User: The target is a DUF1659 domain-containing protein from Bacillaceae: MATAALIDSAMRLELDGGLDADNKPVMKYKNFAHVKTTSTPDQLEAVATALAGLQVYPLVGIRRNDSFAIQQ

The starting binder is an antibody Fv: VH: QVQLVQSGAEVKKPGSSVKVSCRASGGTSSIYTISWVRQAPGQGLEWMGGIISLVGATHYAQKFQGRVTITADASTSTAYMELSSLRSEDTAVYYCARRDLRELRSSDPFSLTGEYWGQGTLVTVSS VL: AIRMTQSPSSVSASVGDRVTITCRASQSVLLLLAWYQQKPGKAPKLLIYSASRLASGVPSRFSGSGSGTDFTLTISSLQPEDFATYYCQQYDDYPFTFGPGTKVDIK

Predicted starting complex, target first:
């Protein structure tokens, strides 16, 4: 039976980039690699909130991307 | 006031690795970046990479990618920089610097616009 | 990587003199430029960030200006404690590169 081991995590900030030249919504992203795989949602939110205070664009979402190794 | 104290000087042979520690005292913030910068004798400064506290996100300068590993232990307020496959041109003073993300304004958390620097650690690579 | 240059490489000046140091980036770094002071045997100290903003505790005789590719650090009235090497650094794009430094000697 195959199993999956979490081997890496990354965090993505989703930012409201305002409107483009045609008045259409634009989404901006900031990616942070090699997040500790044991990071909790609360820890990710605390860091994302601190980082958002430094951004020009408002924070509208936080995503976590996980990489798993499939083991036999 | 944050104070950063680094581990002592080291002499290493080519091909080996070195791990430098950087211990913070006096700060209360849990959200900060530790960056690493080196300075070869008589030369300028070179940014190596950094780590965001709490969640451990890292960014490395491409030049050191694959040879450098930056880690942090929040329970001991200590960051570490390990450089492997050492060469003579890696002889330098290695500095850590801390930027508290809530206190200085910048668009990039890995920038060195922080006010706190360690005393430096001389690493000498010779055969 | 963004290449940074500084001019002059060194300067000798008297106490009270106005000293001007320039820094040039190989491409625009907008306002994302910092200046550091480093005395022999010591860690660098942040003086200026965002091209023109003084860091905490830095005397007002230090000022920064410029944007894009050309930046200037000015010491309006040189003091004996200003003997040091000064580095600019861009933090717009990775890796965050430093200029080669300008050594200021007090005569």
């Amino acid at each position: 039976m195959a199993t999956a081991a979490l081997i890496d995590s990354a965090m993505r900030l989703e930012l409201d980039g305002g409107l483009d030249a045609d008045n259409k919504p634009v989404m901006k992203y900031k990616n942070f690699a090699h997040v500790k795989t044991t990071s909790t949602p609360d820890q990710l939110e605390a860091v994302a909130t601190a980082l958002a205070g430094l951004q020009v664009y408002p924070l509208v979402g936080i995503r976590r991307n996980d990489s798993f190794a499939i083991q036999q | 006031q944050v104070q950063l104290v680094q581990s002592g000087a080291e002499v290493k042979k080519p091909g080996s690795s070195v791990k430098v520690s950087c211990r913070a005292s006096g700060g209360t913030s849990s959200i900060y970046t530790i960056s690493w910068v080196r300075q070869a004798p008589g030369q300028g400064l070179e940014w190596m990479g950094g780590i965001i506290s709490l969640v451990g996100a890292t960014h490395y300068a491409q030049k050191f990618q694959g040879r450098v590993t930056i880690t942090a232990d929040a329970s001991t307020s200590t960051a570490y920089m390990e450089l492997s496959s050492l060469r003579s041109e890696d002889t330098a003073v290695y500095y850590c610097a801390r930027r508290d993300l809530r206190e200085l304004r910048s668009s990039d958390p890995f920038s060195l616009t922080g006010e706190y620097w360690g005393q430096g650690t001389l690493v000498t690579v010779s055969s | 990587a963004i290449r940074m240059t500084q001019s002059p490489s060194s300067v000798s000046a008297s106490v009270g003199d106005r000293v001007t140091i320039t820094c040039r980036a190989s491409q625009s770094v907008l306002l994302l430029l910092a200046w550091y002071q480093q005395k022999p045997g010591k860690a660098p100290k942040l003086l200026i960030y965002s091209a023109s903003r003084l860091a905490s505790g830095v005397p007002s005789r230090f000022s920064g200006s410029g944007s894009g590719t050309d930046f200037t650090l000015t010491i309006s009235s040189l003091q004996p404690e200003d003997f040091a090497t000064y580095y600019c650094q861009q933090y717009d794009d990775y890796p965050f590169t430093f200029g080669p430094g300008t050594k200021v000697d007090i005569k």

Where do they meet?

Reply: All structures and outcomes here are computed, not measured. Numbering runs sequentially along each chain, with binder residues marked VH or VL and unmarked residues belonging to the target.

The site comprises a helix spanning Q43 to L54, the strand residue F32 and adjoining loops. CDR-H1 rests on the helix, while CDR-H2 and CDR-H3 reach both the helix and F32. CDR-H2 also forms backbone hydrogen bonds, from VH V55 to K36 and from VH T58 to A33. This design is the first template, and any mutant that improves on the template replaces it.

User: What happens with VH I31Y and VH S107R?

Reply: VH I31 lies against A46, V47 and A50, and the backbone of VH S107 hydrogen-bonds to Q55. The pair is predicted to destabilize the complex. No reliable pose emerges, so crowding by either larger side chain is only a possibility.

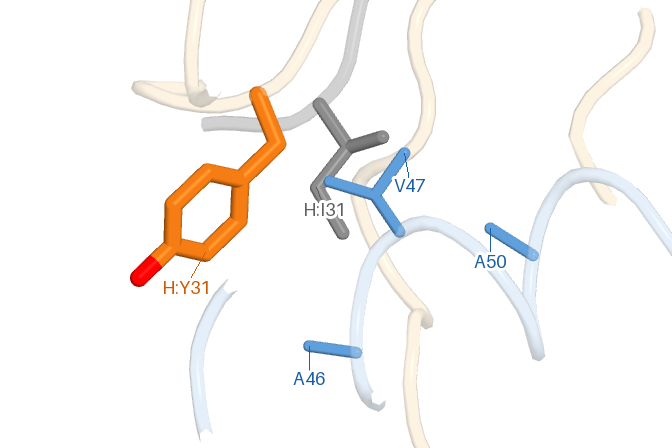
VH I31Y beside A46, V47 and A50, with the old side chain gray, the new one orange and target residues blue. Here and below, any dashes link polar atoms that lie close in one sampled model; some don't hold up in repeat predictions, and the text doesn't count them.

User: And VH S107P?

Reply: VH S107 again starts with its backbone bond to Q55. Predicted stability is essentially unchanged, and the template stays. Proline keeps the bond, though VH V55 loses contact with S39. The serine hydroxyl appears dispensable.

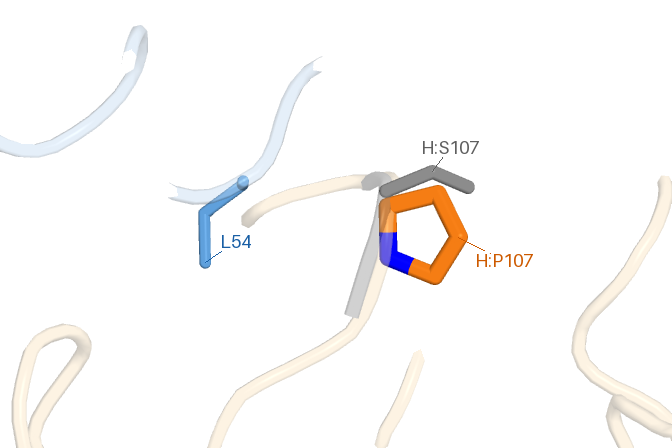
VH S107P beside the target's L54.

User: What about VH V55Y with VH A57Q?

Reply: Besides bonding to K36, VH V55 nestles among S39, Q43, L44 and V47, while VH A57 touches F32. This mutant is predicted to destabilize the complex. Its placement is uncertain, but a tyrosine ring may be too large for the space valine occupies.

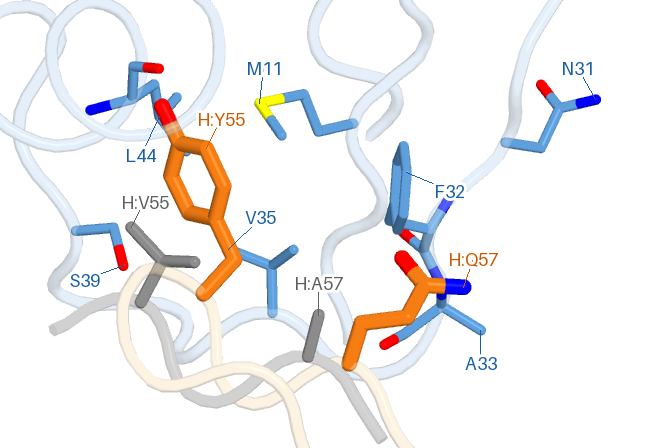
VH V55Y and VH A57Q laid onto the template's pose, near F32, V35, S39 and L44.

User: How do VH I31L and VH V55T fare?

Reply: Both original residues touch V47, with VH I31 also on A46 and A50, and VH V55 on S39, Q43 and L44. The prediction is a less stable complex, with no trustworthy pose. Both edits roughly preserve size, so branching or polarity may matter.

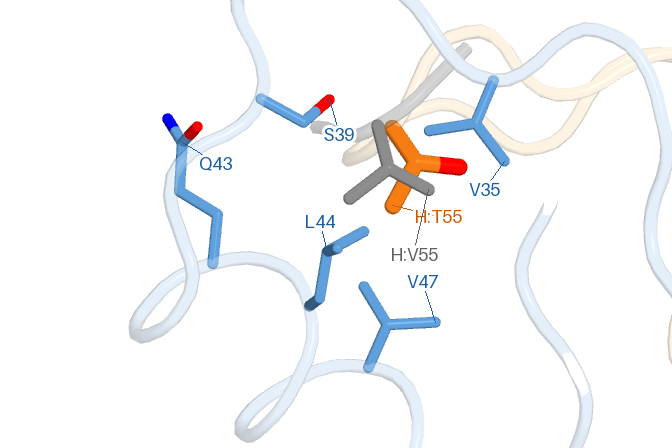
VH V55T among V35, S39, Q43, L44 and V47.

User: And VH V55T alone?

Reply: This isolates the valine next to L44 and V47. It too is predicted to destabilize the complex. The new contacts cannot be assigned, but threonine replaces a methyl with a hydroxyl, which is probably costly to bury among nonpolar side chains.

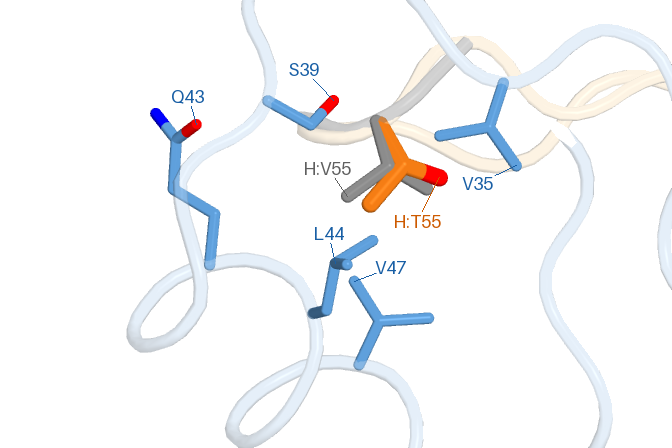
The single edit VH V55T, with V35, S39, Q43, L44 and V47.

User: What does VH A57W do?

Reply: The methyl of VH A57 rests on F32. Tryptophan there is predicted to destabilize the complex. The Fv finds no dependable position, perhaps because the indole cannot fit where CDR-H2 approaches the target's backbone.

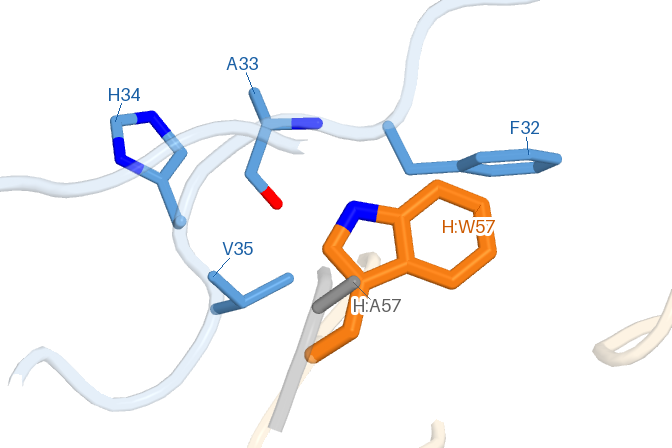
VH A57W beside F32, A33, H34 and V35.

User: What about VH V55I with VH A57L?

Reply: VH V55 contacts S39, Q43, L44 and V47, and VH A57 contacts F32. Together the edits are predicted to stabilize the complex, and both enter the template.

VH I55 keeps the K36 bond and trades S39 for V35, while VH L57 touches F32 and V35. VH S53 gains a backbone bond to K36, and VH I52 moves from F32 to V47. However, VH P109 leaves F32, and VH T58 loses its bond to A33. Covering the nonpolar V35 plausibly helps outweigh those losses, though neither edit can be credited alone.

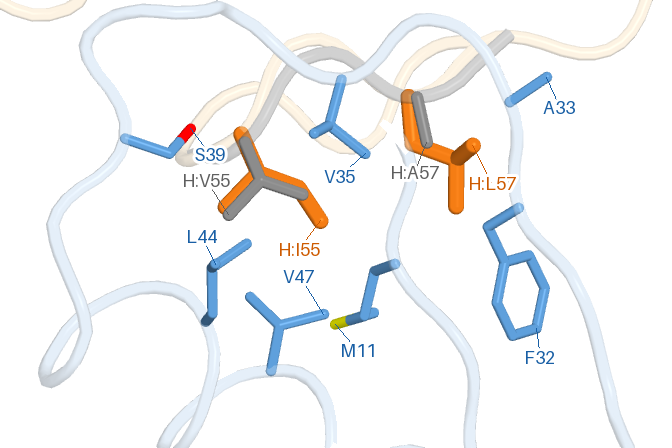
VH V55I and VH A57L near F32, V35, L44 and V47.

User: And VH I55S, VH L57R and VH S106N?

Reply: VH I55 sits against V35, Q43, L44 and V47, VH L57 covers F32 and V35, and VH S106 grazes L54. These edits are predicted to destabilize the complex severely. No credible pose remains, probably because polar and charged groups replace two side chains covering a hydrophobic patch.

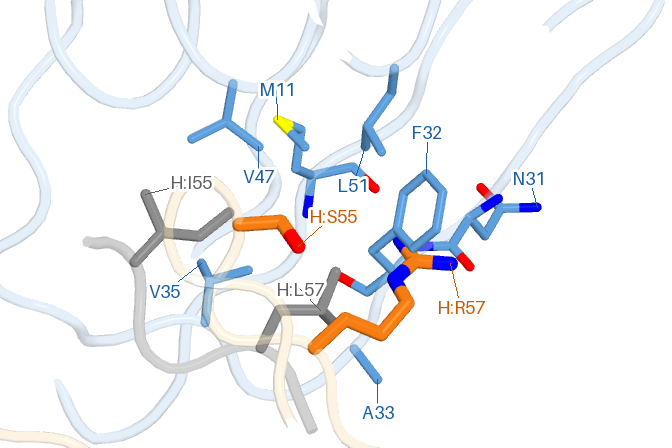
VH I55S and VH L57R laid onto the template's pose, near F32, V35, V47 and L51.

User: What comes of VH I31V with VL L30D?

Reply: In this template VH I31 touches A46 and V47, and VL L30 has no consistent target contact. The mutant is predicted to stabilize the complex and becomes the template. Valine keeps both contacts and aspartate gains no steady partner, so the contacts do not explain the improvement.

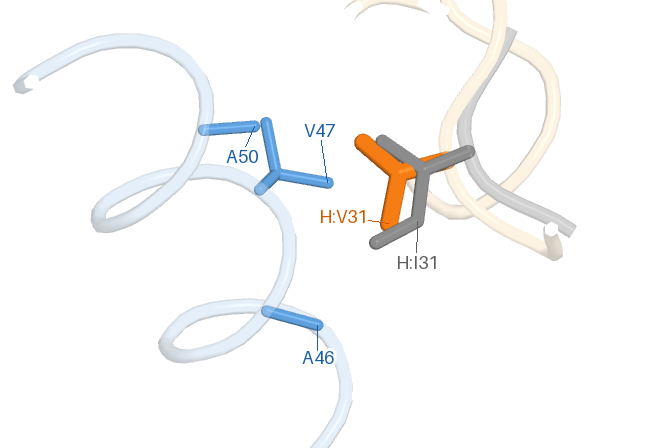
VH I31V beside A46, V47 and A50.

User: How about VH V31A, VH L54I and VH S107D?

Reply: VH V31 meets A46 and V47, VH L54 meets Q43 and V47, and VH S107 now only brushes the target's L54. The combination is predicted to destabilize the complex. Alanine loses A46, isoleucine keeps both partners, and aspartate skims K30, L54 and Q55. Reduced coverage of the helix is one plausible cause.

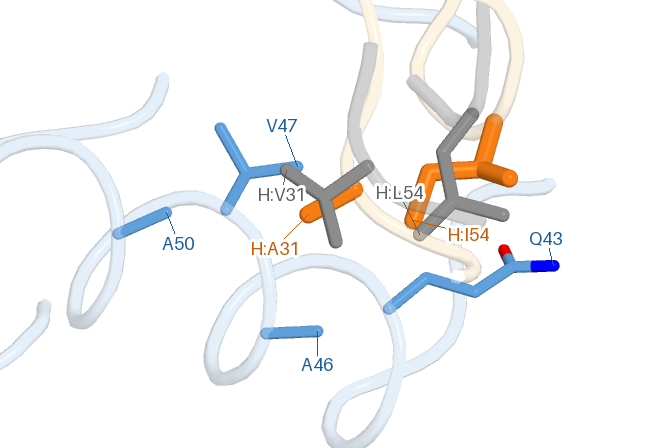
VH L54I and VH V31A beside Q43, A46, V47 and A50.

User: And VH L57F with VH L101I?

Reply: VH L57 lies on F32 and V35, while VH L101 just reaches A50 and L51. The complex is predicted to be about as stable as before, so neither edit is kept. Phenylalanine exchanges V35 for A33, and isoleucine settles more closely on A50 and L51. Gains and losses may cancel.

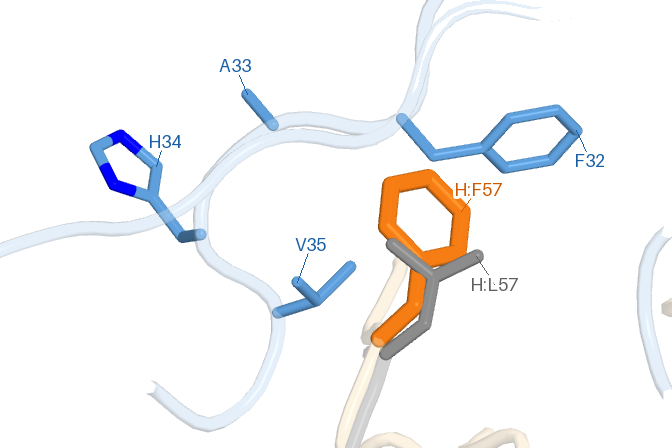
VH L57F beside F32, A33, H34 and V35.

User: What does VL F96W do?

Reply: VL F96, in CDR-L3, makes no lasting contact with the target. The edit is predicted to stabilize the complex and is carried forward. Tryptophan makes no lasting contact either, so any benefit is presumably indirect, perhaps through support of neighboring loops.

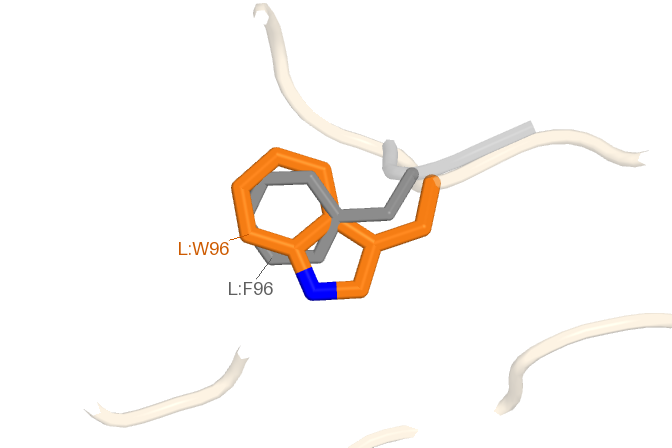
VL F96W, with no target residue close enough to be drawn.

User: What about VH L57S, VH L104G and VH F110Q?

Reply: VH L57 covers F32 and V35, VH L104 leans on L54, and VH F110 has no regular target partner in this template. The trio is predicted to stabilize the complex, giving a new template.

The pose shifts, and VH S57 hydrogen-bonds to the backbone of A33. VH T58 regains its own A33 bond, and VH I52 and VH H59 close onto F32. VH G104 grazes T49, and VH Q110 brushes G53, Q55 and V56. Meanwhile VH I52 leaves V47, VH L54 leaves Q43, and VH P109 leaves L51. A small serine may let the backbones pair again, although the CDR-H3 edits could also drive the change.

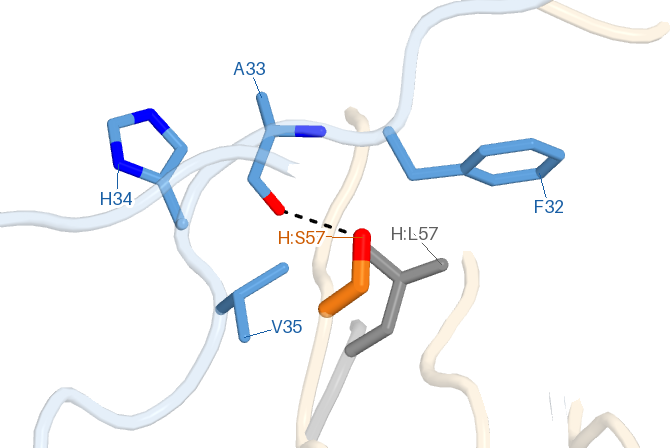
VH L57S beside F32, A33, H34 and V35.

User: And VH S57E?

Reply: VH S57 bonds to the backbone of A33. Glutamate is predicted to destabilize the complex greatly. It retains an A33 bond and adds contacts with F32 and V35, while VH I52 reaches V47, VH R105 reaches T49 and VH S111 reaches G53. Yet VH T58 loses its A33 bond, VH H59 leaves F32 and VH I55 leaves Q43. The longer side chain probably disrupts backbone pairing and puts a charge against nonpolar surface, costs that extra contacts need not repay.

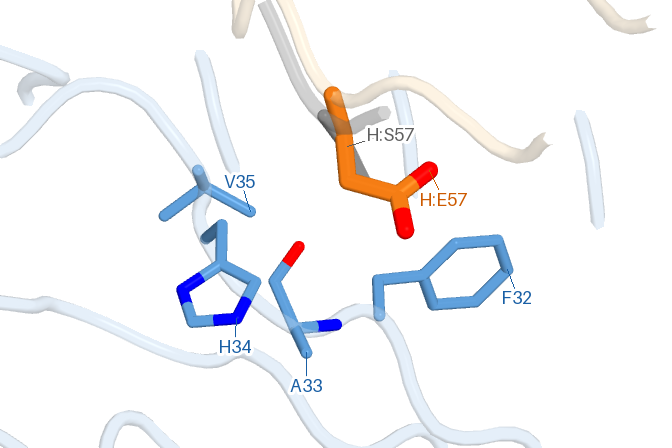
VH S57E beside F32, A33, H34 and V35.

User: How do VH V31I, VH T33I and VL L31I fare?

Reply: VH V31 now touches A46, V47 and A50, VH T33 has no persistent contact, and VL L31 rests on V56. A more stable complex is predicted, and all three edits join the template. VH I31 and VL I31 keep the same partners, VH I33 lightly touches L51 and L54, and VH I52 gains L51. A more continuous hydrophobic face against the helix may be responsible.

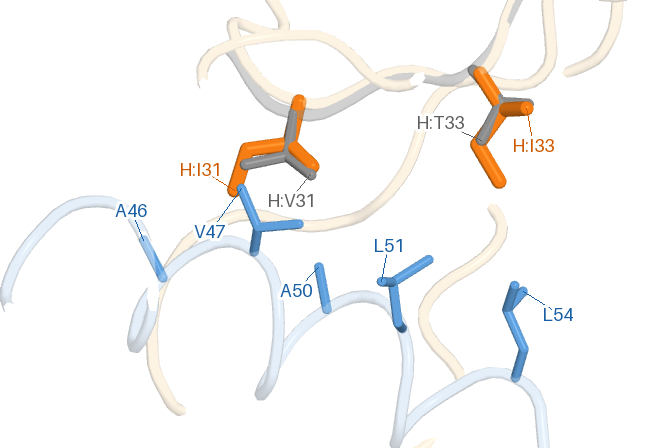
VH V31I and VH T33I beside A46, V47, A50, L51 and L54.

User: What about VH I31W, VH S57L and VH L112F?

Reply: VH I31 sits on A46, V47 and A50, VH S57 bonds to A33, and VH L112 has no steady target partner. The predicted result is a strongly destabilized complex, without a well-defined pose. Tryptophan may crowd the helix, and leucine, though accepted in an earlier template, may not suit the shifted arrangement.

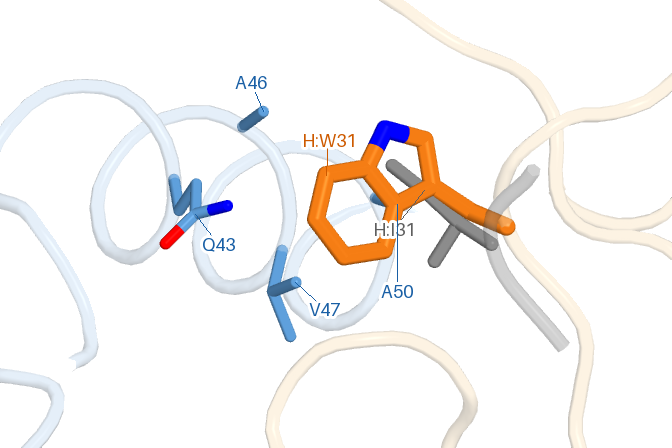
VH I31W beside Q43, A46, V47 and A50.

User: And VH S57Q with VH L101F?

Reply: VH S57 holds its A33 bond, and VH L101 now lies across A50, L51 and L54. These edits are predicted to destabilize the complex. Glutamine keeps the bond and touches F32 and V35, but VH T58 again loses A33. Phenylalanine misses L51, VH I52 slips from L51 to V47, and VH I31 loses A50, although VH I55 gains S39 and VL I31 gains Q55. Lost backbone pairing and poorer coverage of L51 could both contribute.

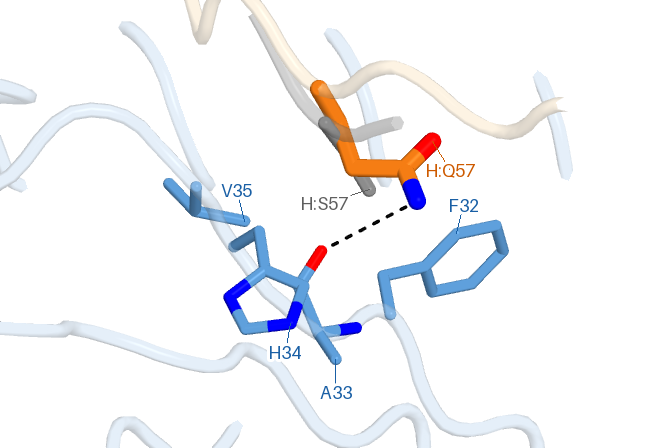
VH S57Q beside F32, A33, H34 and V35.

User: What happens with VH S111T and VL Y94F?

Reply: VH S111 has no sustained target contact, and VL Y94 lies against F32. Predicted stability stays about level, so the template is retained. Threonine gains no partner and phenylalanine still meets F32, suggesting that the ring matters more than its hydroxyl.

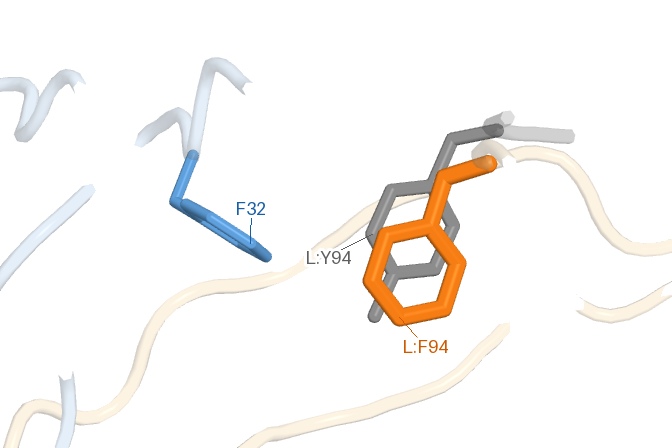
VL Y94F beside F32.

User: Which design is best overall?

Reply: It is the template produced by VH V31I, VH T33I and VL L31I: VH: QVQLVQSGAEVKKPGSSVKVSCRASGGTSSIYIISWVRQAPGQGLEWMGGIISLIGSTHYAQKFQGRVTITADASTSTAYMELSSLRSEDTAVYYCARRDLREGRSSDPQSLTGEYWGQGTLVTVSS VL: AIRMTQSPSSVSASVGDRVTITCRASQSVDILLAWYQQKPGKAPKLLIYSASRLASGVPSRFSGSGSGTDFTLTISSLQPEDFATYYCQQYDDYPWTFGPGTKVDIK

Relative to the start, it carries VH T33I, VH V55I, VH A57S, VH L104G, VH F110Q, VL L30D, VL L31I and VL F96W, with VH I31 restored. It is predicted to form a far more stable complex, with a confidently modelled interface.

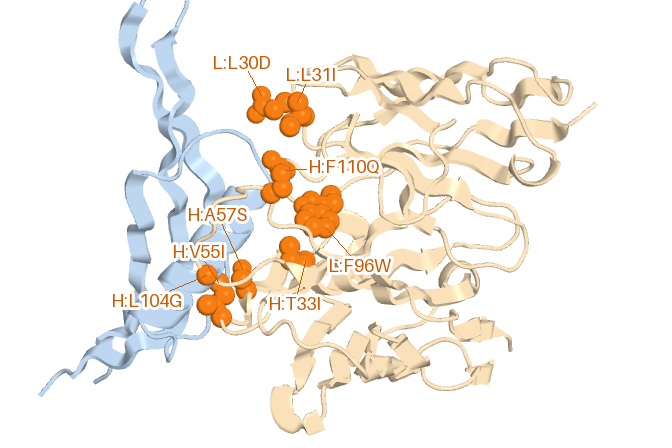
The whole final complex, with the target pale blue, the binder pale orange and side chains that differ from the start as orange spheres.

User: What does this target want from a binder?

Reply: The predictions favor medium-sized aliphatic side chains along the helix: VH I31 on A46, V47 and A50, VH L54 on V47, and VH L101 on A50, L51 and L54. VH I52 bridges L51 and F32, while VH I55 fits among V35, Q43 and V47 and pairs with the K36 backbone.

At A33, they favor hydrogen bonds to the backbone from a small VH S57, together with VH T58 and VH H59. The rings of VH H59 and VL Y94 meet F32. VL I31 on V56, VL L32 on Q55 and a salt bridge from VL D92 to K30 complete the interface. Several of these positions are never edited, so their roles rest on modelled contacts alone.

The predictions disfavor a polar residue at VH 55, and tryptophan or glutamate at VH 57. Large aromatics at VH 31, VH 55 and VH 101, and arginine or glutamine at VH 57, also look best avoided, though that evidence comes only from combined edits.